Scientist: The target is a bacterial polymerase beta nucleotidyltransferase domain-containing protein: MTVKLEYKEQLILIIHKYLPMATIYLFGSRARGDHSSTSDIDLAVDAGAPIAFSLLLKILSEIDGSTIPMKVDVVDMNSASEAIKESIKREGIIWTK

The starting nanobody, numbered sequentially rather than by an antibody scheme, is: QVQLQESGGGLVQAGGSLRLSCAASGRTSSIVLMGWFRQAPGKEREFVAAILTRSGSTKYVDSVKGRFTISRDNSKNTVYLEMNSLKPEDTAVYYCGAVTSYRNIDTDEESFDYWGQGTQVTVSS

Here is the predicted structure of the unmutated complex.
Amino acid sequence: MTVKLEYKEQLILIIHKYLPMATIYLFGSRARGDHSSTSDIDLAVDAGAPIAFSLLLKILSEIDGSTIPMKVDVVDMNSASEAIKESIKREGIIWTK
Amino acid sequence: QVQLQESGGGLVQAGGSLRLSCAASGRTSSIVLMGWFRQAPGKEREFVAAILTRSGSTKYVDSVKGRFTISRDNSKNTVYLEMNSLKPEDTAVYYCGAVTSYRNIDTDEESFDYWGQGTQVTVSS
């Protein structure tokens, strides 16, 4: 299991509260399947445009205040380098439609 | 437990360029945000630029957009501020700061847990 279902649901709810139409991808070691139970959760968010920096900070802060025990990072797909975008497209697991 | 050391300041003519460096040491894995502030004589310390260390997302104060670039090296322990098209009003002591928690994270001066000693930038006309 890449991410426990309750954590996935909670992360989608938090992100969609601020970015309701955004597509969320899991990437990194958990998407590749070479992770441990304590590995970070790496998420990429595609909001159709760059995410305002203050909004990204609010999302990160709210995730930190949740009960999810491992570290969660959120990458703005529309501000990321082309190399990072290609990595997410190649190995990312879509969490939302 | 985090130490920050700025370098790269100096005297430059208007229109010139400088590159500031901020080397972090100690418990650097706890750093989630790094930024640059500046303080001119008789003024409050003001925000210049910040970078999220994991995502690489950046923020700039409006007065430096298009002229200044914040970046990180591959070691992820050093942050740079590349300053181009410098103006006399950019003259200030530049401080590097670090944030070590996502809790209530913001770019306000009060949100930064650690500061460097500062490096002087002087832009002559």

Colleague: Every structure and binding effect we discuss is computed, not measured.

Scientist: Is binding preserved in the nanobody mutant with L33I, R54K and S57F?

Colleague: No, predicted binding falls sharply from the starting design, our reference. There, binder R54 in CDR2 forms salt bridges with target D40, D42 and D73, while S57 rests against target F53 and L33 in CDR1 grazes it. The mutant can't be placed reliably, and no single replacement can be blamed.

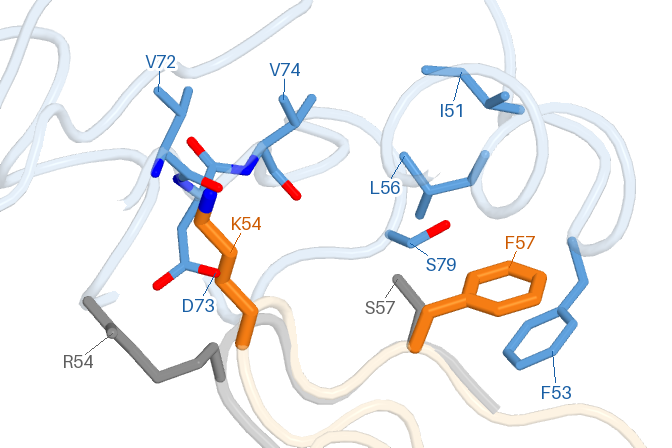
R54K and S57F overlaid on the reference pose near target F53 and D73, with old side chains gray, new ones orange and target residues blue. Throughout, dashed lines are the polar contacts of just the one model drawn; the description keeps to bonds found in a majority of the models.

Scientist: Quick sanity check on R103K: gain, loss, or wash?

Colleague: A predicted wash, so R103 stays. This CDR3 arginine pairs with target D64, whereas lysine only brushes S61 and D64. That salt bridge seems dispensable.

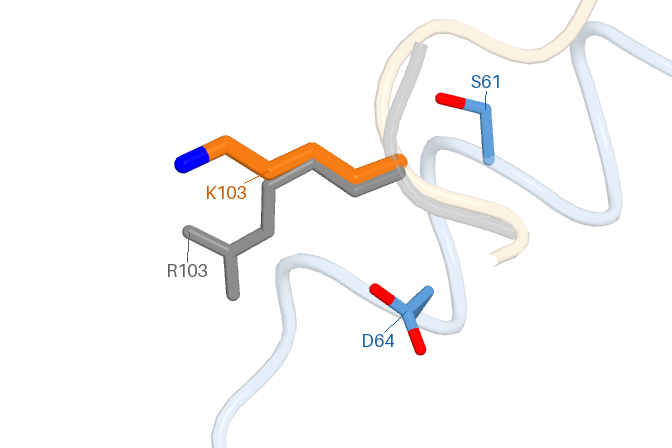
R103K beside target S61 and D64.

Scientist: Are L33I, R54S and S57F tolerated without loss of affinity?

Colleague: No, much of the predicted affinity is lost, and no dependable pose emerges. Serine lacks the reach and charge to replace R54 among the target's aspartates, though the other two replacements could also be responsible.

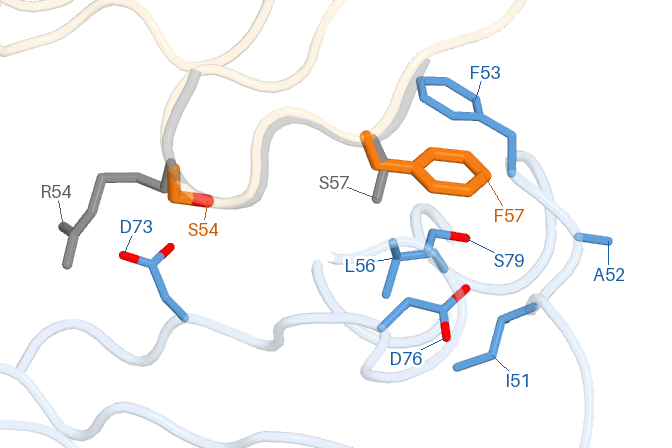
R54S and S57F overlaid on the reference pose near target F53, L56 and D73.

Scientist: True or false: S55R, R103Y and D106N would cost some binding.

Colleague: True, modelled binding drops. Binder position 55 trades packing against target V75 for a salt bridge with D73, Y103 gives up the bridge to target D64, and position 106 still skims target L57. Adding a salt bridge doesn't guarantee a net gain.

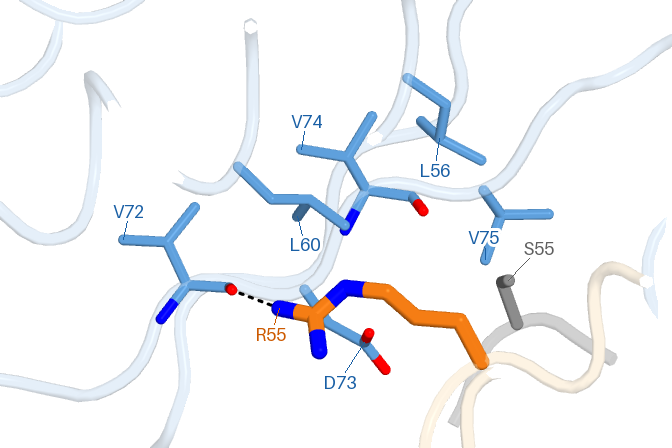
S55R near target D73 and V75.

Scientist: Would L52F, T58M and T107F be considered affinity-maturing?

Colleague: No, they severely erode predicted affinity, leaving no trustworthy pose. In the reference, binder L52 nestles against F53, L56, L57 and L60 on a target helix, with binder T107 and, faintly, T58 also meeting F53. Three larger side chains may overcrowd this hydrophobic patch.

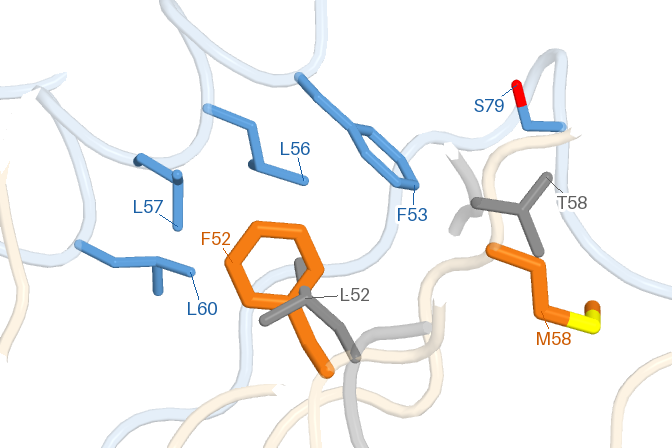
L52F and T58M near target F53, L56, L57 and L60.

Scientist: Does the Y102R mutant preserve binding?

Colleague: No, computed binding is greatly reduced. The CDR3 tyrosine lies against target L60 and D64 and hydrogen-bonds to D73. Arginine keeps the D64 contact and a backbone hydrogen bond to target S61, but loses L60 and D73. Binder S57 and N104 lose contacts too. An aromatic ring probably covers that leucine better than a charged group can.

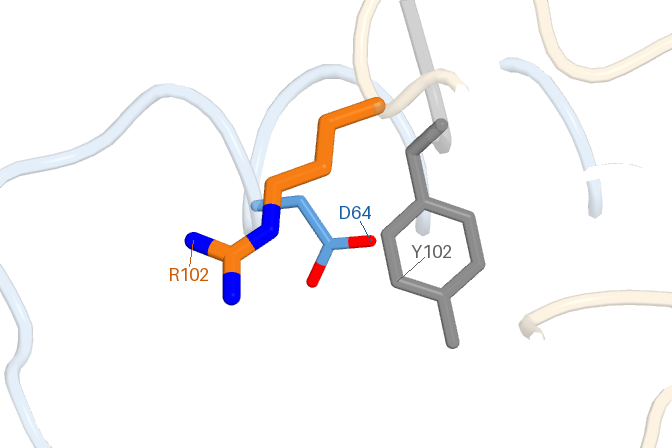
Y102R beside target D64, with the old binder overlaid on the new pose.

Scientist: Is V99I a gain, a loss, or a wash?

Colleague: A wash in the prediction, and it isn't carried forward. Neither side chain at this CDR3 position touches the target consistently.

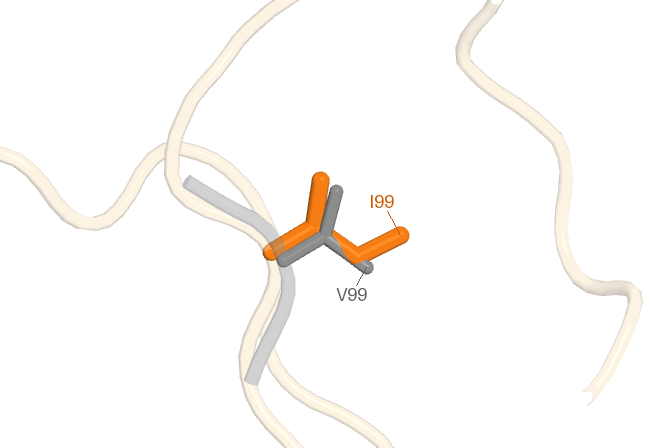
V99I, with no target residue close enough to draw.

Scientist: Is D106Y tolerated?

Colleague: No, expected affinity falls steeply. Both aspartate and tyrosine at this CDR3 position merely graze target L57, so the contacts don't explain the loss.

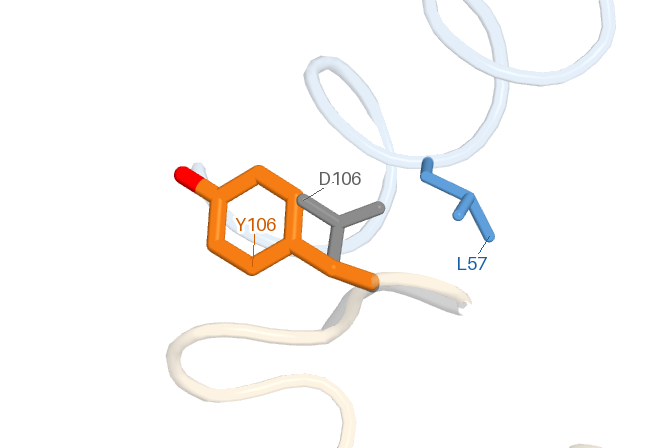
D106Y beside target L57.

Scientist: True or false: A50M would cost the nanobody some binding.

Colleague: True, predicted binding weakens. Methionine in CDR2 presses against target F53, which alanine hardly reaches, and binder Y102 gains contact with target S61. But binder T107 leaves F53, and N104 loses its backbone hydrogen bond to S61. The longer side chain may displace part of CDR3.

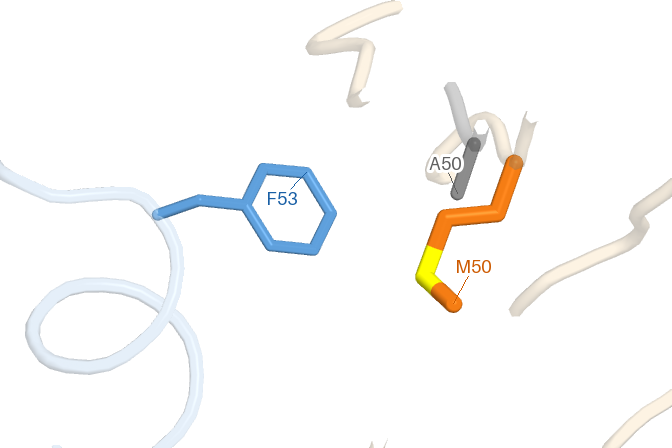
A50M beside target F53.

Scientist: Would T58S mature affinity?

Colleague: No, computed affinity stays flat, so the reference keeps threonine. Either CDR2 residue only brushes target F53, suggesting the methyl group contributes little.

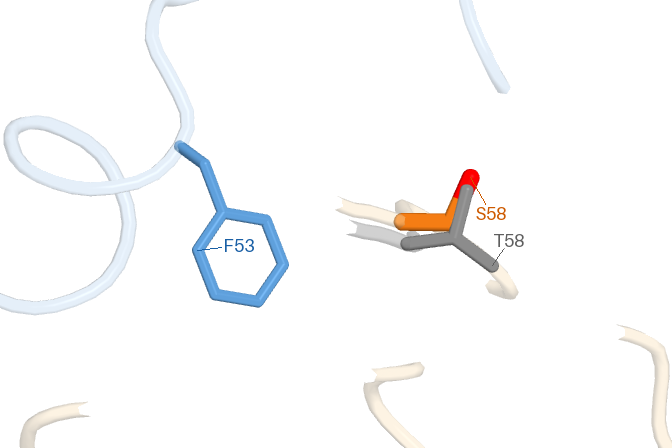
T58S beside target F53.

Scientist: Is binding preserved with S55Y, Y102V and R103N?

Colleague: No, it's predicted to be far weaker, and the pose is uncertain. The original residues meet target V75, L60, S61, D64 and D73. Losing the binder's Y102 ring is a plausible cause, given Y102R, but bulk at position 55 could matter too.

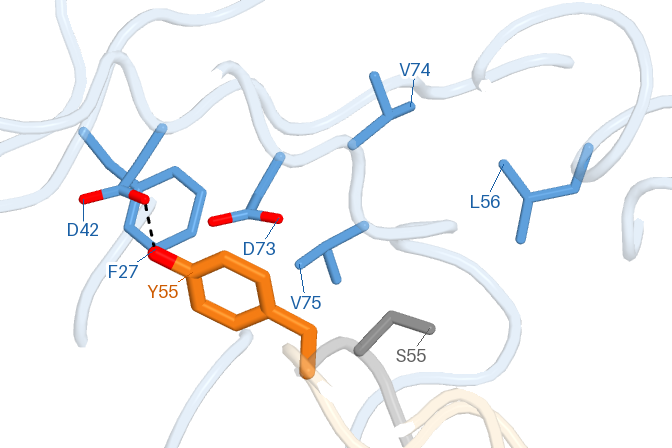
S55Y near target F27, D42, D73 and V75.

Scientist: Quick check on S57Y, V99I and D106G: gain, loss, or wash?

Colleague: A predicted loss. Binder Y57 goes beyond serine's contact with target F53, reaching L56, D76 and S79 and hydrogen-bonding to the I51 backbone. Contacts at binder positions 99 and 106 are unchanged, but L52 loses target L60 and N104 its bond to target S61. The tyrosine may shift the fit, or glycine may loosen CDR3.

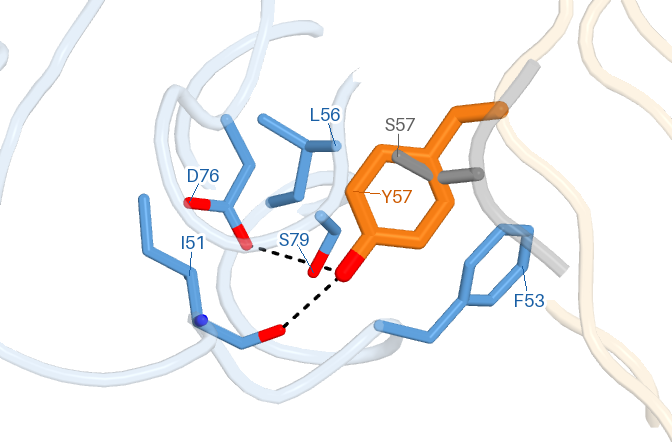
S57Y among target I51, F53, L56, D76 and S79.

Scientist: Can the binder take A50M, R54Y and K59R without losing affinity?

Colleague: No, modelled affinity drops heavily. Binder Y54 still touches target D73 but forms none of arginine's salt bridges. Binder M50 and R59 both lie against target F53. The contact losses seen with A50M alone recur, and binder L52 loses target L60. Removing the positive charge probably compounds the harm from methionine.

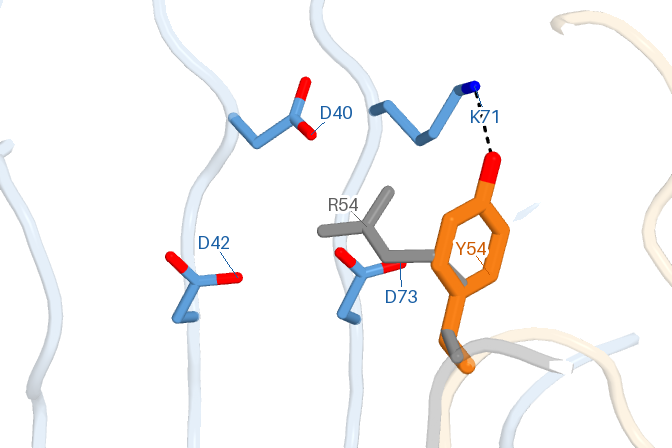
R54Y near target D40, D42, K71 and D73.

Scientist: True or false: L52M would weaken binding.

Colleague: True, and the predicted loss is large. Methionine meets the same target residues as leucine, F53, L56, L57 and L60, while binder Y102 swaps target D64 for L57. That hardly accounts for the size of the effect, though a more flexible side chain may cost more to hold in place.

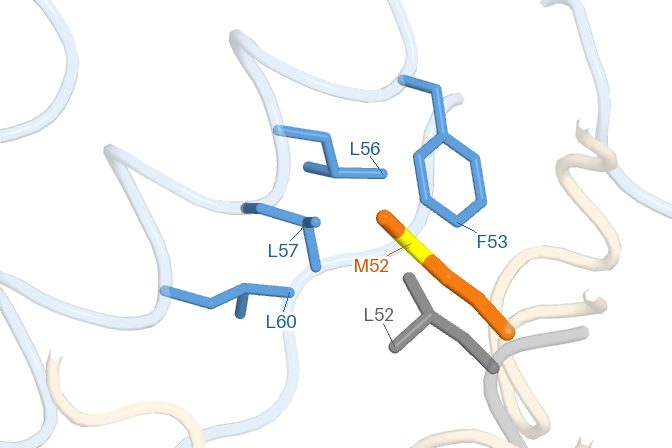
L52M against target F53, L56, L57 and L60.

Scientist: Would R54Y, I105L and T107Y count as affinity maturation?

Colleague: No, computed affinity erodes badly, with no reliable pose. The replacements alter the binder's contacts with the target's aspartates, L57 and F53, respectively. Losing arginine's charge is again a suspect, but it isn't isolated.

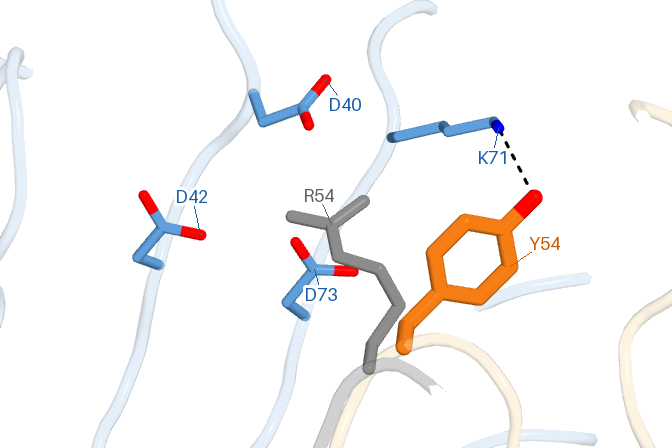
R54Y with target D40, D42, K71 and D73.

Scientist: Is binding preserved in the L52I mutant?

Colleague: Preserved and improved, by prediction, so this becomes the reference. Isoleucine keeps target F53 and L57 but no longer packs against L56 or L60. The pose shifts: binder R54 now lies against target L60 and K71 and makes a backbone-to-backbone hydrogen bond with V74. Binder S57 loses target F53, and N104 its bond to target S61. Branching close to the backbone may seat CDR2 better than leucine or methionine does.

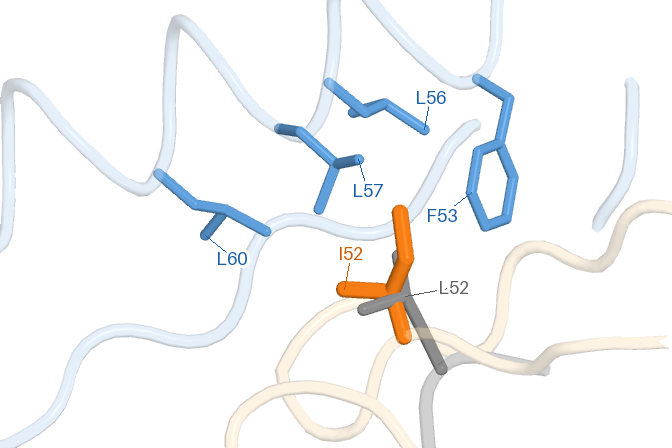
L52I beside target F53, L56, L57 and L60.

Scientist: Adding S55R, T58W and I105S to that reference: gain, loss, or wash?

Colleague: A large predicted loss, without a convincing pose. Binder S55 and T58 touch the target only lightly in the reference and may lack room for big replacements. Serine at 105 also removes the hydrophobic side chain that covers target L57.

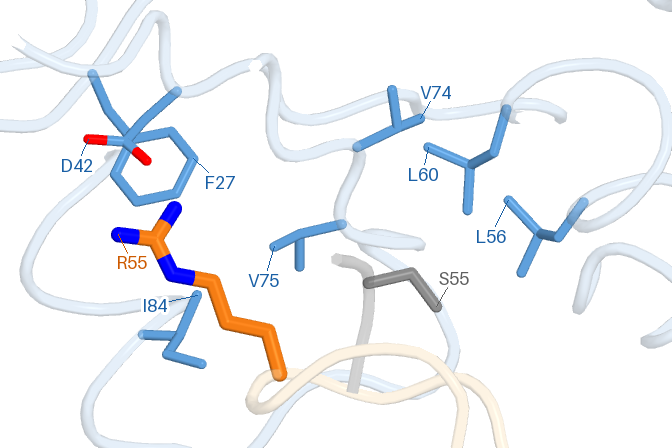
S55R overlaid on the reference pose near target L56, L60, V74 and V75.

Scientist: Are A50V, R54H and Y102L tolerated?

Colleague: No, expected affinity is far lower. Binder H54 hydrogen-bonds to target K71 and touches D73, but the salt bridges to D40 and D73 disappear, as does the bond to V74. Binder V50 gains target F53 as L33 loses it, while L102 retains tyrosine's packing partners. The lost salt bridges are a likely contributor, though the replacements can't be separated.

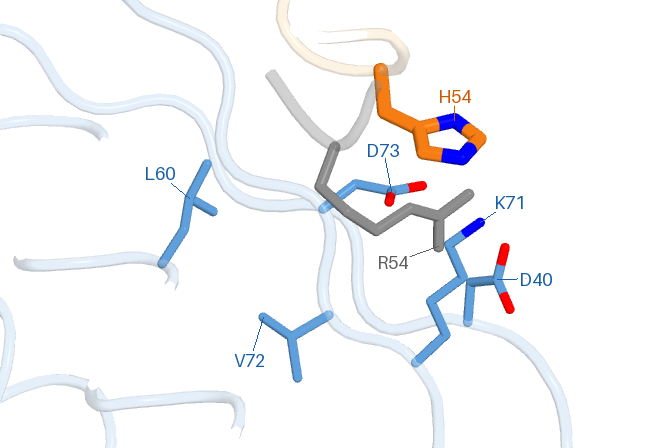
R54H near target D40, K71 and D73.

Scientist: True or false: S29E, S55T and K59G would cost some binding.

Colleague: False, predicted binding improves, and all three join the reference. Binder T55 settles against target D73 and V75, where serine makes only glancing contact with the strand. Binder G59 largely releases target F53, while A50 now packs against it. In CDR1, E29 loses serine's faint touch on target K71. Binder Y102 and N104 regain backbone hydrogen bonds to target S61, although R54 loses target L60 and V74. Threonine's extra methyl may improve the fit, but the credit belongs to the combination.

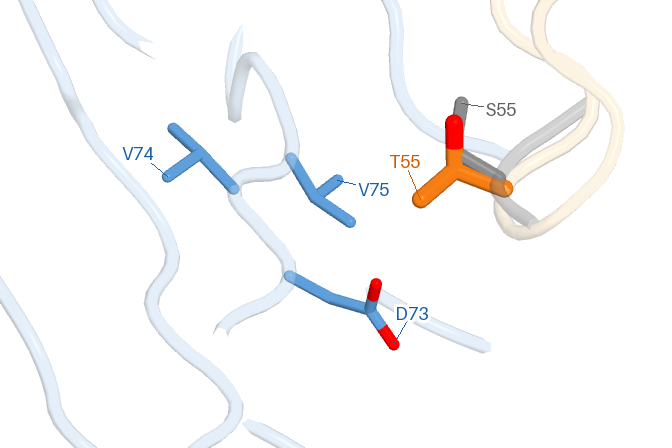
S55T beside target D73, V74 and V75, with the old binder overlaid on the new pose.

Scientist: Which design is best overall?

Colleague: The one carrying S29E, L52I, S55T and K59G. Its interface is confidently modelled, and it is predicted to bind far better than the starting nanobody. Its sequence is: QVQLQESGGGLVQAGGSLRLSCAASGRTESIVLMGWFRQAPGKEREFVAAIITRTGSTGYVDSVKGRFTISRDNSKNTVYLEMNSLKPEDTAVYYCGAVTSYRNIDTDEESFDYWGQGTQVTVSS

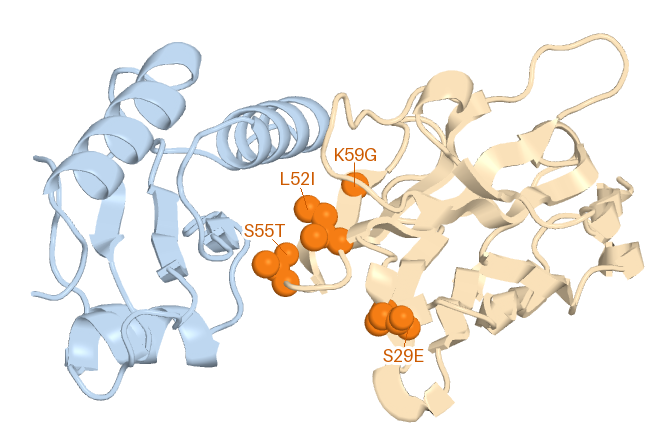
The whole final complex, with the target pale blue, the binder pale orange and side chains that differ from the start as orange spheres.

Scientist: So what does this target want from a binder?

Colleague: The predictions favor compact, largely hydrophobic packing over the target helix bearing F53, L56 and L57, supplied by binder L33, A50, I52, I105 and T107. Shape matters at position 52, where isoleucine beats leucine and methionine does far worse. They also favor aromatic Y102 against target L60 and D64, with binder Y102 and N104 making backbone hydrogen bonds to target S61.

Facing target D40 and D73, they favor arginine at binder position 54, with a small residue such as threonine at 55 against target V75. Every mutant lacking R54 or carrying a bulky residue at 55 fares worse, although each has other replacements too.

They disfavor methionine at binder position 50, arginine at 102 and tyrosine at 106, and give little support for extra bulk around target F53. Conservative replacements at binder positions 58, 99 and 103 make little predicted difference. A new contact needs to be weighed against those it disturbs elsewhere.